The target was a Macro domain-containing protein from Emiliania huxleyi.

Target sequence: MRGGGGGGERIVLVFADASGRWPGKGFFRSVSALSGKPQAAYEAAHENGDLSLGDAHLVECGSGLAVCLLVVLKRDKRAPHGTPPDLCAASLDAALARLAPVAARRGASLHSPRLPSGGGGGAWYSVERLLRKHAAVQTTVYYFKR

Starting minibinder: MELSDEELAESMIGIMAINGAQPPPEFKLSKPTGSKFPTIDFELKDGKAHARLYDENGEILEEKEITIEELRKIVEEFLKNN

Co-folded model of the target and the binder:
């Protein structure tokens, strides 16, 4: 598990790719508006060659908050620009396996956005199954119902 | 220039997930108790923004509603002040 010690009572999950590019809108923008530390850690990990599928980077933000960067989205380099990346379920399983004992030790709650489907509606069912598989603490899911 | 309704909703989902940040109290849902896997959905419909907290059985525990204009103010103030 990458990231500093010290407990946040709340851990927000960010589903990321390995591109090193932090999105400038929506959920990602709200995270960055609160704290620059998650984006900085993501970009530093990229620069250091430390963004690999299956990684979990725990970033302390202060005031009882941490952000966990789950490197679980895979981009097809040949796809047109703007194509949403695909979830790698094996990578998510590995990343959650790394995070879950840390969250349990801290008594933290997890807060997860609903992952937008890159390949169809089935991706969320895989994410939910894996979140439930590794659920050691209360986990709240947030989604935009269209 | 203005945030789309979709970007407003996605930004607000981020604000709510953070919850320890400074979301306005009028839209803040209670912290769930007794449920291991609560869900909060967010819906924009008929000029309104609806936030609903569900328990793991799908029962609504709490709902709040504001106008999209009020949502825009909340999101824009959050983004402007940070």
């Amino acid at each position: 598990m990458r990231g500093g010690g010290g407990g946040g009572e709340r851990i927000v999950l960010v589903f990321a790719d390995a591109s090193g590019r932090w999105p400038g809108k929506g959920f990602f923008r709200s995270v960055s508006a609160l704290s620059g530390k998650p984006q900085a850690a993501y970009e530093a990990a990229h620069e250091n060659g430390d963004l690999s599928l299956g990684d979990a980077h725990l970033v302390e933000c202060g005031s009882g908050l941490a952000v966990c960067l789950l490197v679980v989205l895979k981009r097809d380099k040949r796809a047109p620009h703007g194509t949403p990346p695909d979830l790698c379920a094996a990578s998510l399983d590995a990343a959650l396996a790394r995070l879950a004992p840390v969250a349990a030790r801290r008594g933290a709650s997890l807060h997860s956005p609903r992952l937008p489907s890159g390949g169809g509606g089935g991706a969320w069912y895989s994410v939910e199954r894996l979140l439930r598989k590794h659920a050691a603490v209360q986990t709240t899911v947030y989604y935009f119902k269209r | 220039m203005e945030l789309s309704d979709e970007e407003l909703a996605e930004s607000m989902i981020g604000i709510m997930a953070i919850n320890g940040a400074q979301p306005p109290p009028e839209f803040k849902l209670s912290k769930p108790t007794g449920s291991k896997f609560p869900t909060i959905d967010f819906e924009l419909k008929d000029g309104k923004a609806h936030a609903r907290l569900y328990d793991e059985n799908g029962e609504i525990l709490e709902e709040k509603e504001i106008t999209i204009e009020e949502l825009r103010k909340i999101v824009e103030e959050f983004l402007k002040n940070n």

Every structure and outcome here reflects how a prediction model saw the interface, and none was measured in a laboratory.

The first mutant was Ile40Val + Phe78Tyr. In the binder's first strand, Ile40 lay against target Thr140 and Tyr142 and paired its backbone with Val141 and Tyr143, while Phe78, in the second helix, rested on target Ser30 and Ala33. The modelled interaction became far weaker. No reliable pose emerged, so the contacts could not show whether the shorter side chain or the added hydroxyl was responsible.

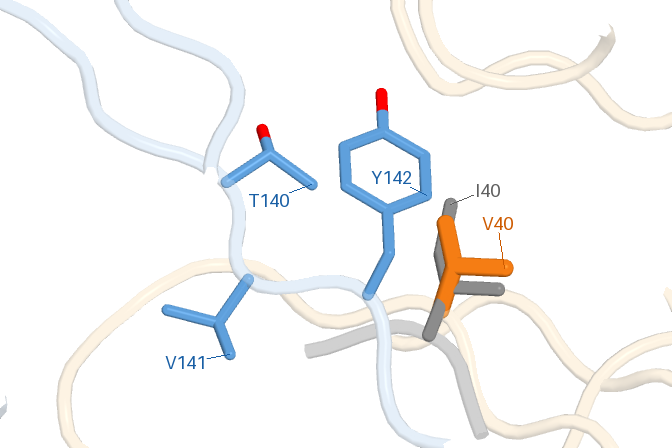
Ile40Val beside target Thr140, Val141 and Tyr142, with the old side chain gray, the new one orange and target residues blue. Each close-up shows one of several predicted models, with close polar atoms joined by dashes; some don't hold up in repeat predictions, and the text doesn't count them.

Glu10Asp + Ser11Ile altered the first helix, where Glu10 touched target Gly26 and Ser11 made a backbone hydrogen bond to target Ser30. This strengthened the modelled interaction, and the mutant became the reference, the design on which further swaps were made. Asp10 kept target Gly26 and added Phe144 and a salt bridge to Arg146, while Ile11 kept the hydrogen bond and also met Gly26. Either the charge pairing or the added packing could have helped.

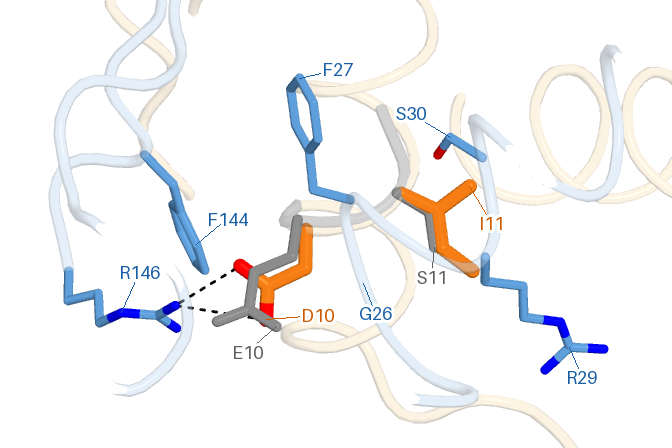
Glu10Asp + Ser11Ile with target Gly26, Ser30, Phe144 and Arg146.

Pro38Leu + Phe42Leu replaced residues that bonded backbone to backbone, loop residue Pro38 with target Val141 and strand residue Phe42 with target Tyr143 and Lys145. The modelled interaction was essentially unchanged, and neither swap was kept. Leu42 preserved the pairing, and Leu38 additionally reached target Gln138, Thr139 and Thr140. Some first-helix packing disappeared, perhaps offsetting those gains.

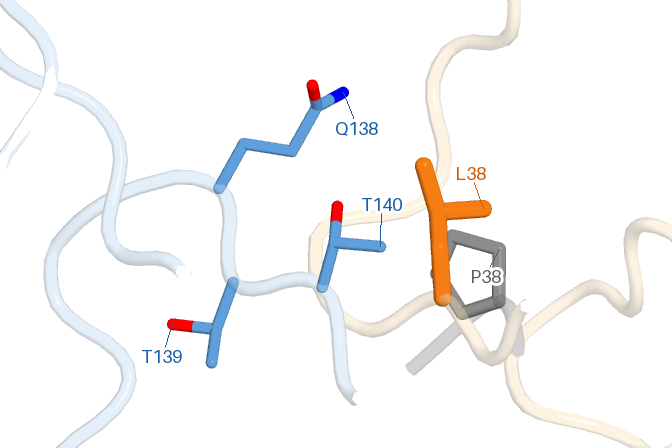
Pro38Leu alongside target Gln138, Thr139 and Thr140.

Next came Ile18Pro + Gly34Leu. Ile18, in the first helix, leaned on target Ser30 and Leu34 and made a backbone hydrogen bond to target Arg10; the binder's loop residue Gly34 had no lasting contact. The modelled interaction weakened greatly, and the binder could not be placed with confidence. Proline may have disrupted the helix, although losing a flexible loop glycine could also have mattered.

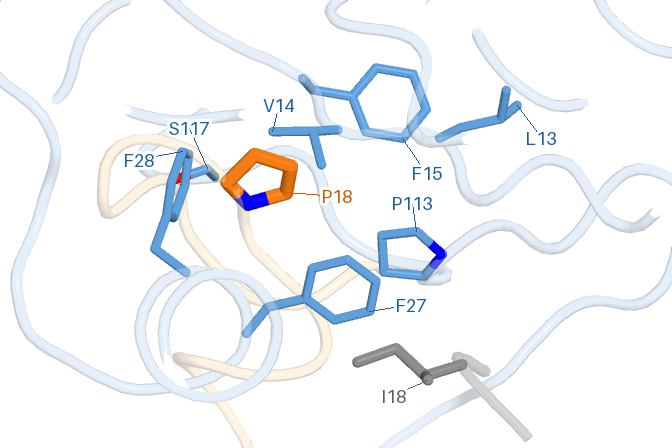
Ile18Pro laid onto the earlier design's pose, with target Val14, Phe15, Phe27 and Phe28.

Phe37Val changed a loop residue whose ring lay among target Glu128, Leu131, Arg132, Thr139 and Val141. The result was a weaker modelled interaction. Val37 retained Leu131, Arg132 and Thr139 but lost Glu128 and Val141, suggesting that it was too small to span this patch between a target helix and strand.

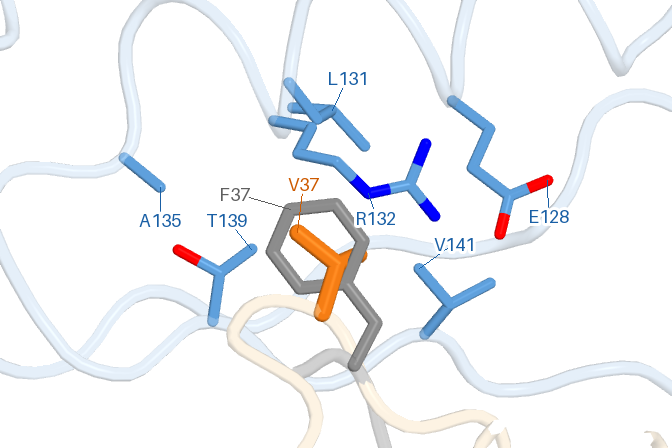
Phe37Val among target Glu128, Leu131, Arg132, Thr139 and Val141.

Ile13Glu changed a first-helix residue that nestled against target Phe27, Tyr142, Tyr143 and Phe144. The modelled interaction got much weaker. Glu13 formed a salt bridge with target Arg146, hydrogen-bonded to the Phe144 backbone and touched Pro113, but lost Phe27. The new polar bonds probably could not repay the cost of stripping water from a carboxylate in such aromatic surroundings.

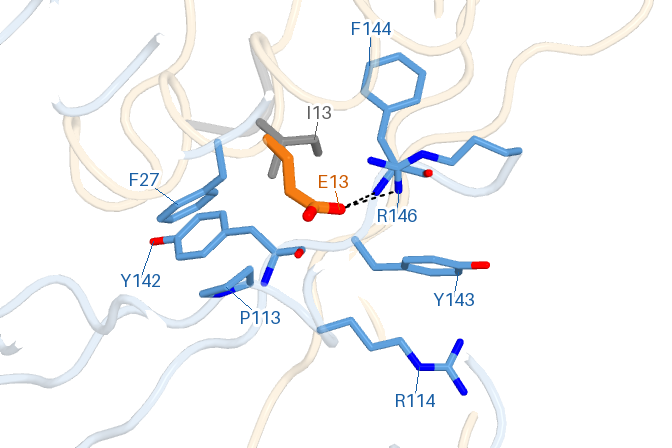
Ile13Glu with target Phe27, Tyr142, Tyr143, Phe144 and Arg146.

In Asp41Glu + Phe42Leu, both swaps fell in the first strand, where Asp41 touched target Tyr143 and Phe42 paired with the backbone of Tyr143 and Lys145. The modelled interaction grew stronger, and both were carried into the new reference. Leu42 kept the pairing, Glu41 extended to target Lys145, and binder Arg52 no longer sat close to that lysine. The longer acid plausibly improved the local charge balance, though this mutant alone could not separate the swaps.

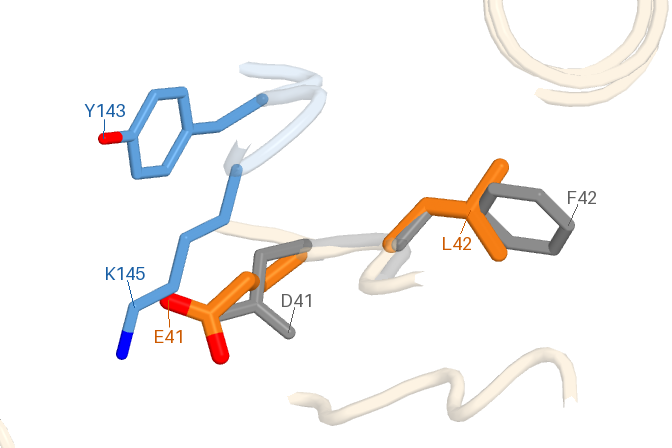
Asp41Glu + Phe42Leu opposite target Tyr143 and Lys145.

Ala21Ile enlarged a loop residue that had made a backbone hydrogen bond to target Tyr142. It gave a stronger modelled interaction and joined the reference. Ile21 only grazed target His111, Thr140 and Tyr142, and binder Ser35 and Lys36 lost hydrogen bonds to the target, so the contacts did not readily explain the gain. Some extra nonpolar cover at the interface's edge was one possibility.

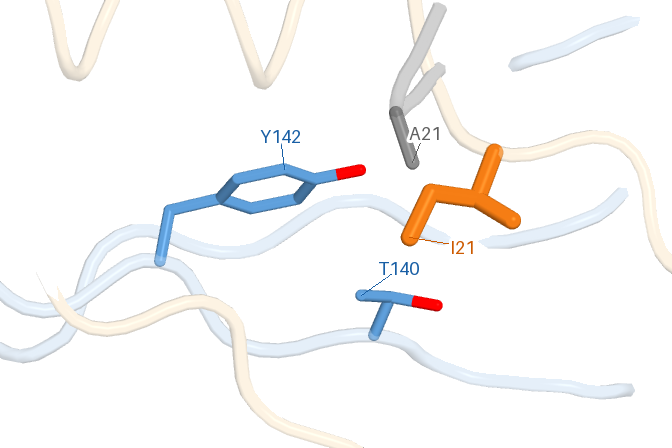
Ala21Ile near target Thr140 and Tyr142.

Glu43Asp + Phe78Ser shortened strand residue Glu43, which lay along target Lys145, and removed the ring resting on target Ser30 and Ala33. A far weaker modelled interaction followed. Asp43 still met Lys145, whereas Ser78 merely brushed target Leu34. Lost aromatic packing on the target helix seemed the likelier cause, but neither swap was tested alone.

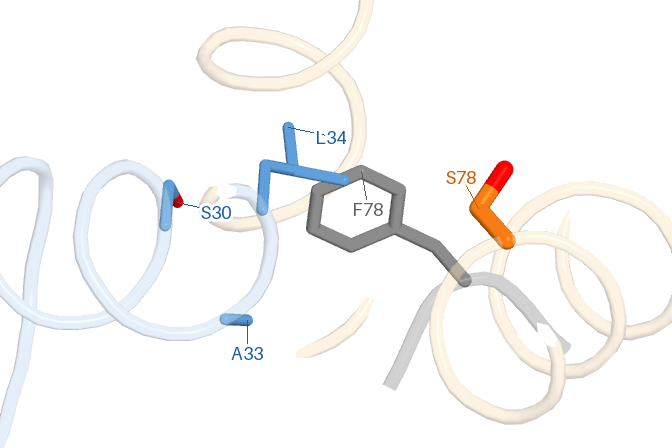
Phe78Ser facing target Ser30, Ala33 and Leu34.

Met16Phe + Glu41Met involved the first helix's contact with target Tyr142 and the strand's contacts with target Tyr143 and Lys145. The modelled interaction weakened. Both new side chains kept those partners, although binder Glu7 and Asp10 lost their hold on the target loop around Gly26. Removing the negative charge beside Lys145 may have hurt, as may the stiffer ring at binder position 16.

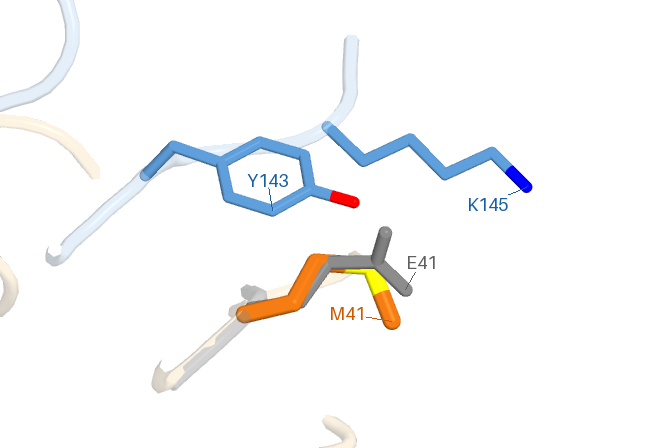
Glu41Met next to target Tyr143 and Lys145.

With Ile21Phe + Leu42Arg, the outgoing residues were Ile21, in glancing contact with target His111, Thr140 and Tyr142, and Leu42, backbone-paired with target Tyr143 and Lys145. The modelled interaction was much weaker, with no dependable pose to inspect. The ring might have been too bulky, or arginine might have unsettled a position that had held only hydrophobic residues.

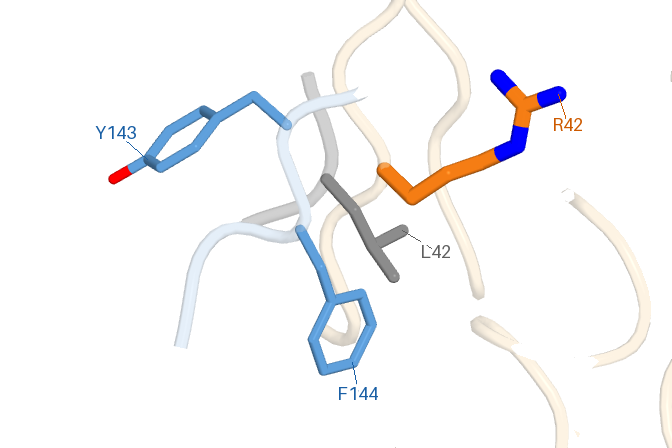
Leu42Arg with target Tyr143 and Phe144.

Gly14Ile added a side chain where the first helix just skimmed target Phe27 and Ser30. This weakened the modelled interaction sharply. Ile14 pressed against target Ser30, Val31 and Leu34, while binder Glu7 and Asp10 lost their contacts around target Gly26. Glycine had probably allowed a close approach that isoleucine could not make without shifting the helix.

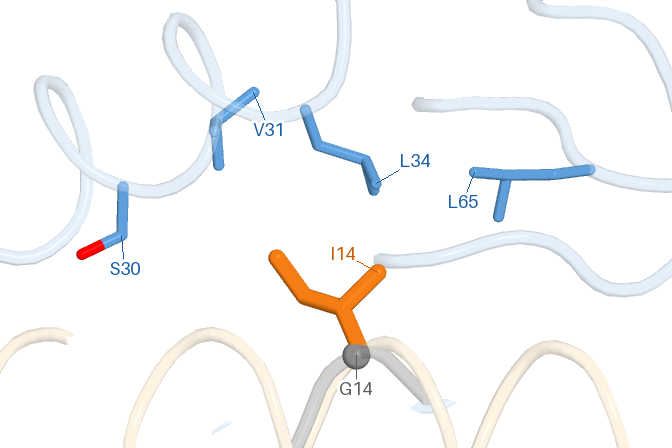
Gly14Ile near target Ser30, Val31, Leu34 and Leu65, with the old binder laid onto the new pose.

Glu41Ser replaced the strand glutamate that reached target Tyr143 and Lys145. The modelled interaction came out far weaker. Ser41 touched only Tyr143, and the binder's contacts with target Lys25 and Gly26 again suffered. Taken with the aspartate and methionine mutants, this suggested that both reach and negative charge were useful beside Lys145.

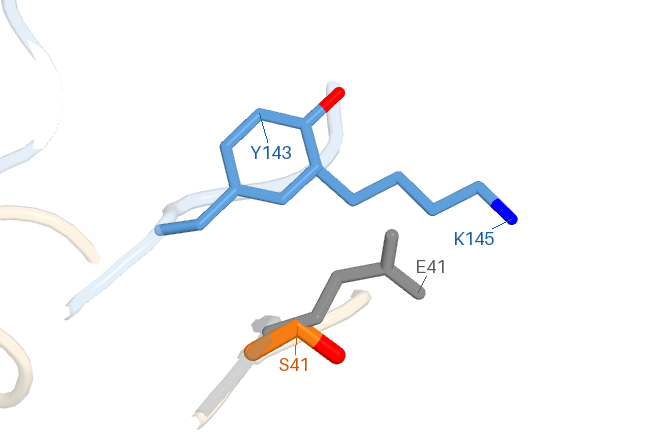
Glu41Ser across from target Tyr143 and Lys145.

Leu3Arg + Leu79Tyr changed leucines near opposite ends of the binder, Leu3 in faint contact with target Arg29 and second-helix Leu79 lying against it. The modelled interaction lost a great deal of strength. Arg3 found no stable partner, and Tyr79 met target Ala33 instead of Arg29. Repulsion between the arginines or a poor fit of the larger ring could have been responsible.

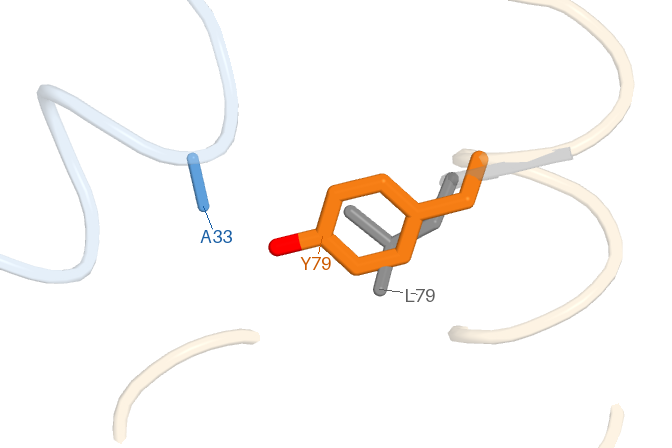
Leu79Tyr by target Ala33, with the old binder laid onto the new pose.

Leu42Phe restored the starting residue at a position paired with the backbone of target Tyr143 and Lys145. The modelled interaction held about level, and the reference kept leucine. Phe42 made the same hydrogen bonds, so either hydrophobic side chain apparently served. That pointed to Asp41Glu as the likely source of the earlier gain from Asp41Glu + Phe42Leu.

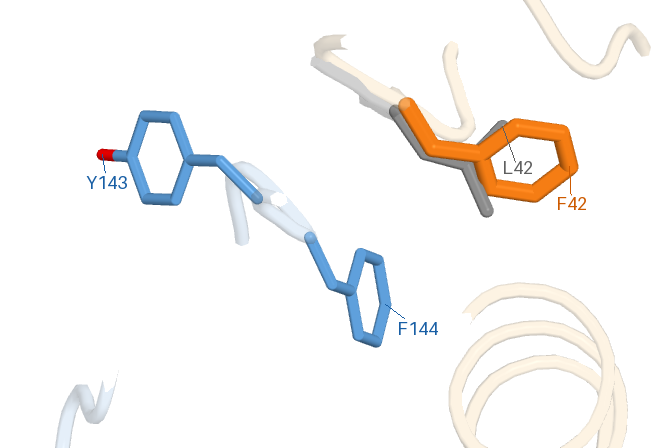
Leu42Phe beside target Tyr143 and Phe144.

Pro38Lys + Asn82Gln exchanged the loop proline bonded to the backbone of target Val141 and the terminal asparagine touching target Ala33. The modelled interaction became much weaker. Lys38 added target Thr139 and Thr140 and Gln82 kept Ala33, so the local contacts offered little explanation. Farther away, binder Glu7 and Ile11 lost their contacts around target Gly26, which may have reflected a less favorable seating.

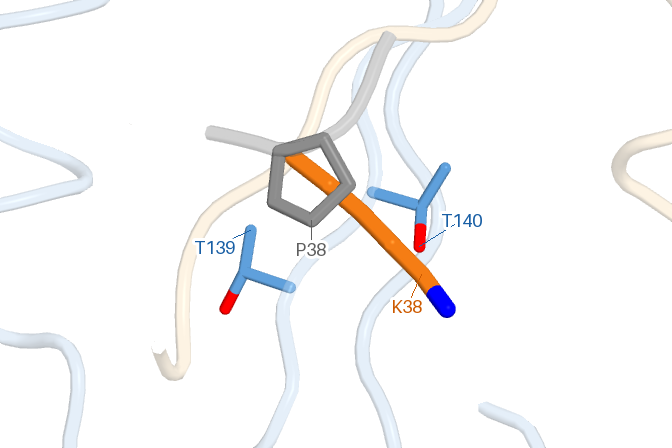
Pro38Lys near target Thr139 and Thr140.

Glu7Tyr + Asn82Ile replaced first-helix Glu7, which lay against target Lys25 and hydrogen-bonded to the Gly26 backbone, along with the asparagine on target Ala33. The modelled interaction weakened steeply, and no trustworthy pose remained. Losing the acid's grip on that loop was a plausible cause, but a hydrophobic residue at the binder's end could not be ruled out.

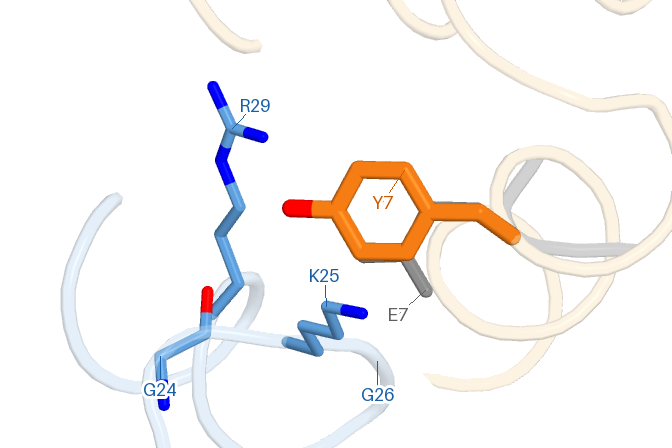
Glu7Tyr laid onto the earlier design's pose, with target Gly24, Lys25, Gly26 and Arg29.

The best design overall carried Glu10Asp + Ser11Ile + Ala21Ile + Asp41Glu + Phe42Leu. Its interface was confidently predicted, and its modelled interaction was far stronger than that of the starting design.

Final sequence: MELSDEELADIMIGIMAINGIQPPPEFKLSKPTGSKFPTIELELKDGKAHARLYDENGEILEEKEITIEELRKIVEEFLKNN

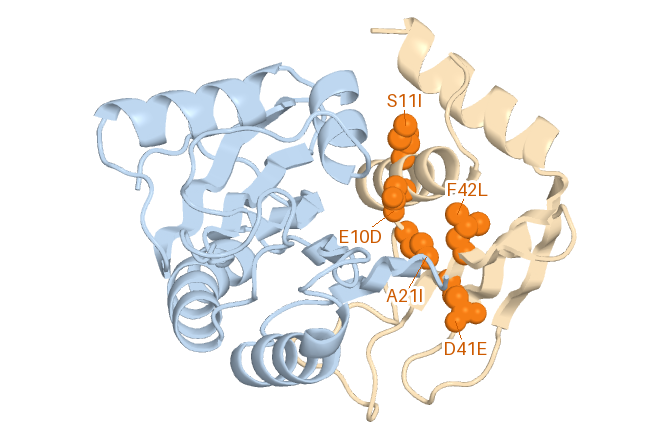
The whole final complex, with the target pale blue, the binder pale orange and side chains that differ from the start as orange spheres.

The predictions favored a binder that paired its backbone, at positions 38, 40 and 42, with target Val141, Tyr143 and Lys145, and laid a helix over the neighboring aromatic residues. That helix did best with hydrophobic Ile13 against target Phe27 and Tyr142 through Phe144, and with tiny Gly14 beside target Ser30. Elsewhere in the binder, the predictions preferred a large ring at 37, a long acid at 41 beside target Lys145, and isoleucine over alanine at 21, while 42 accepted leucine or phenylalanine. Less certainly, since the evidence came from paired swaps, they favored binder Asp10 near target Arg146, binder Glu7 and Ile11 at target Gly26, and binder Ile18 and Phe78 on the target helix around Ser30.

They disfavored an acid in the aromatic patch, bulk at binder position 14, and smaller side chains at 37 or 41, and probably proline within the first helix as well. Mutants that loosened the hold on the target's Lys25–Gly26 loop generally had weaker modelled interactions, even when they picked up contacts elsewhere.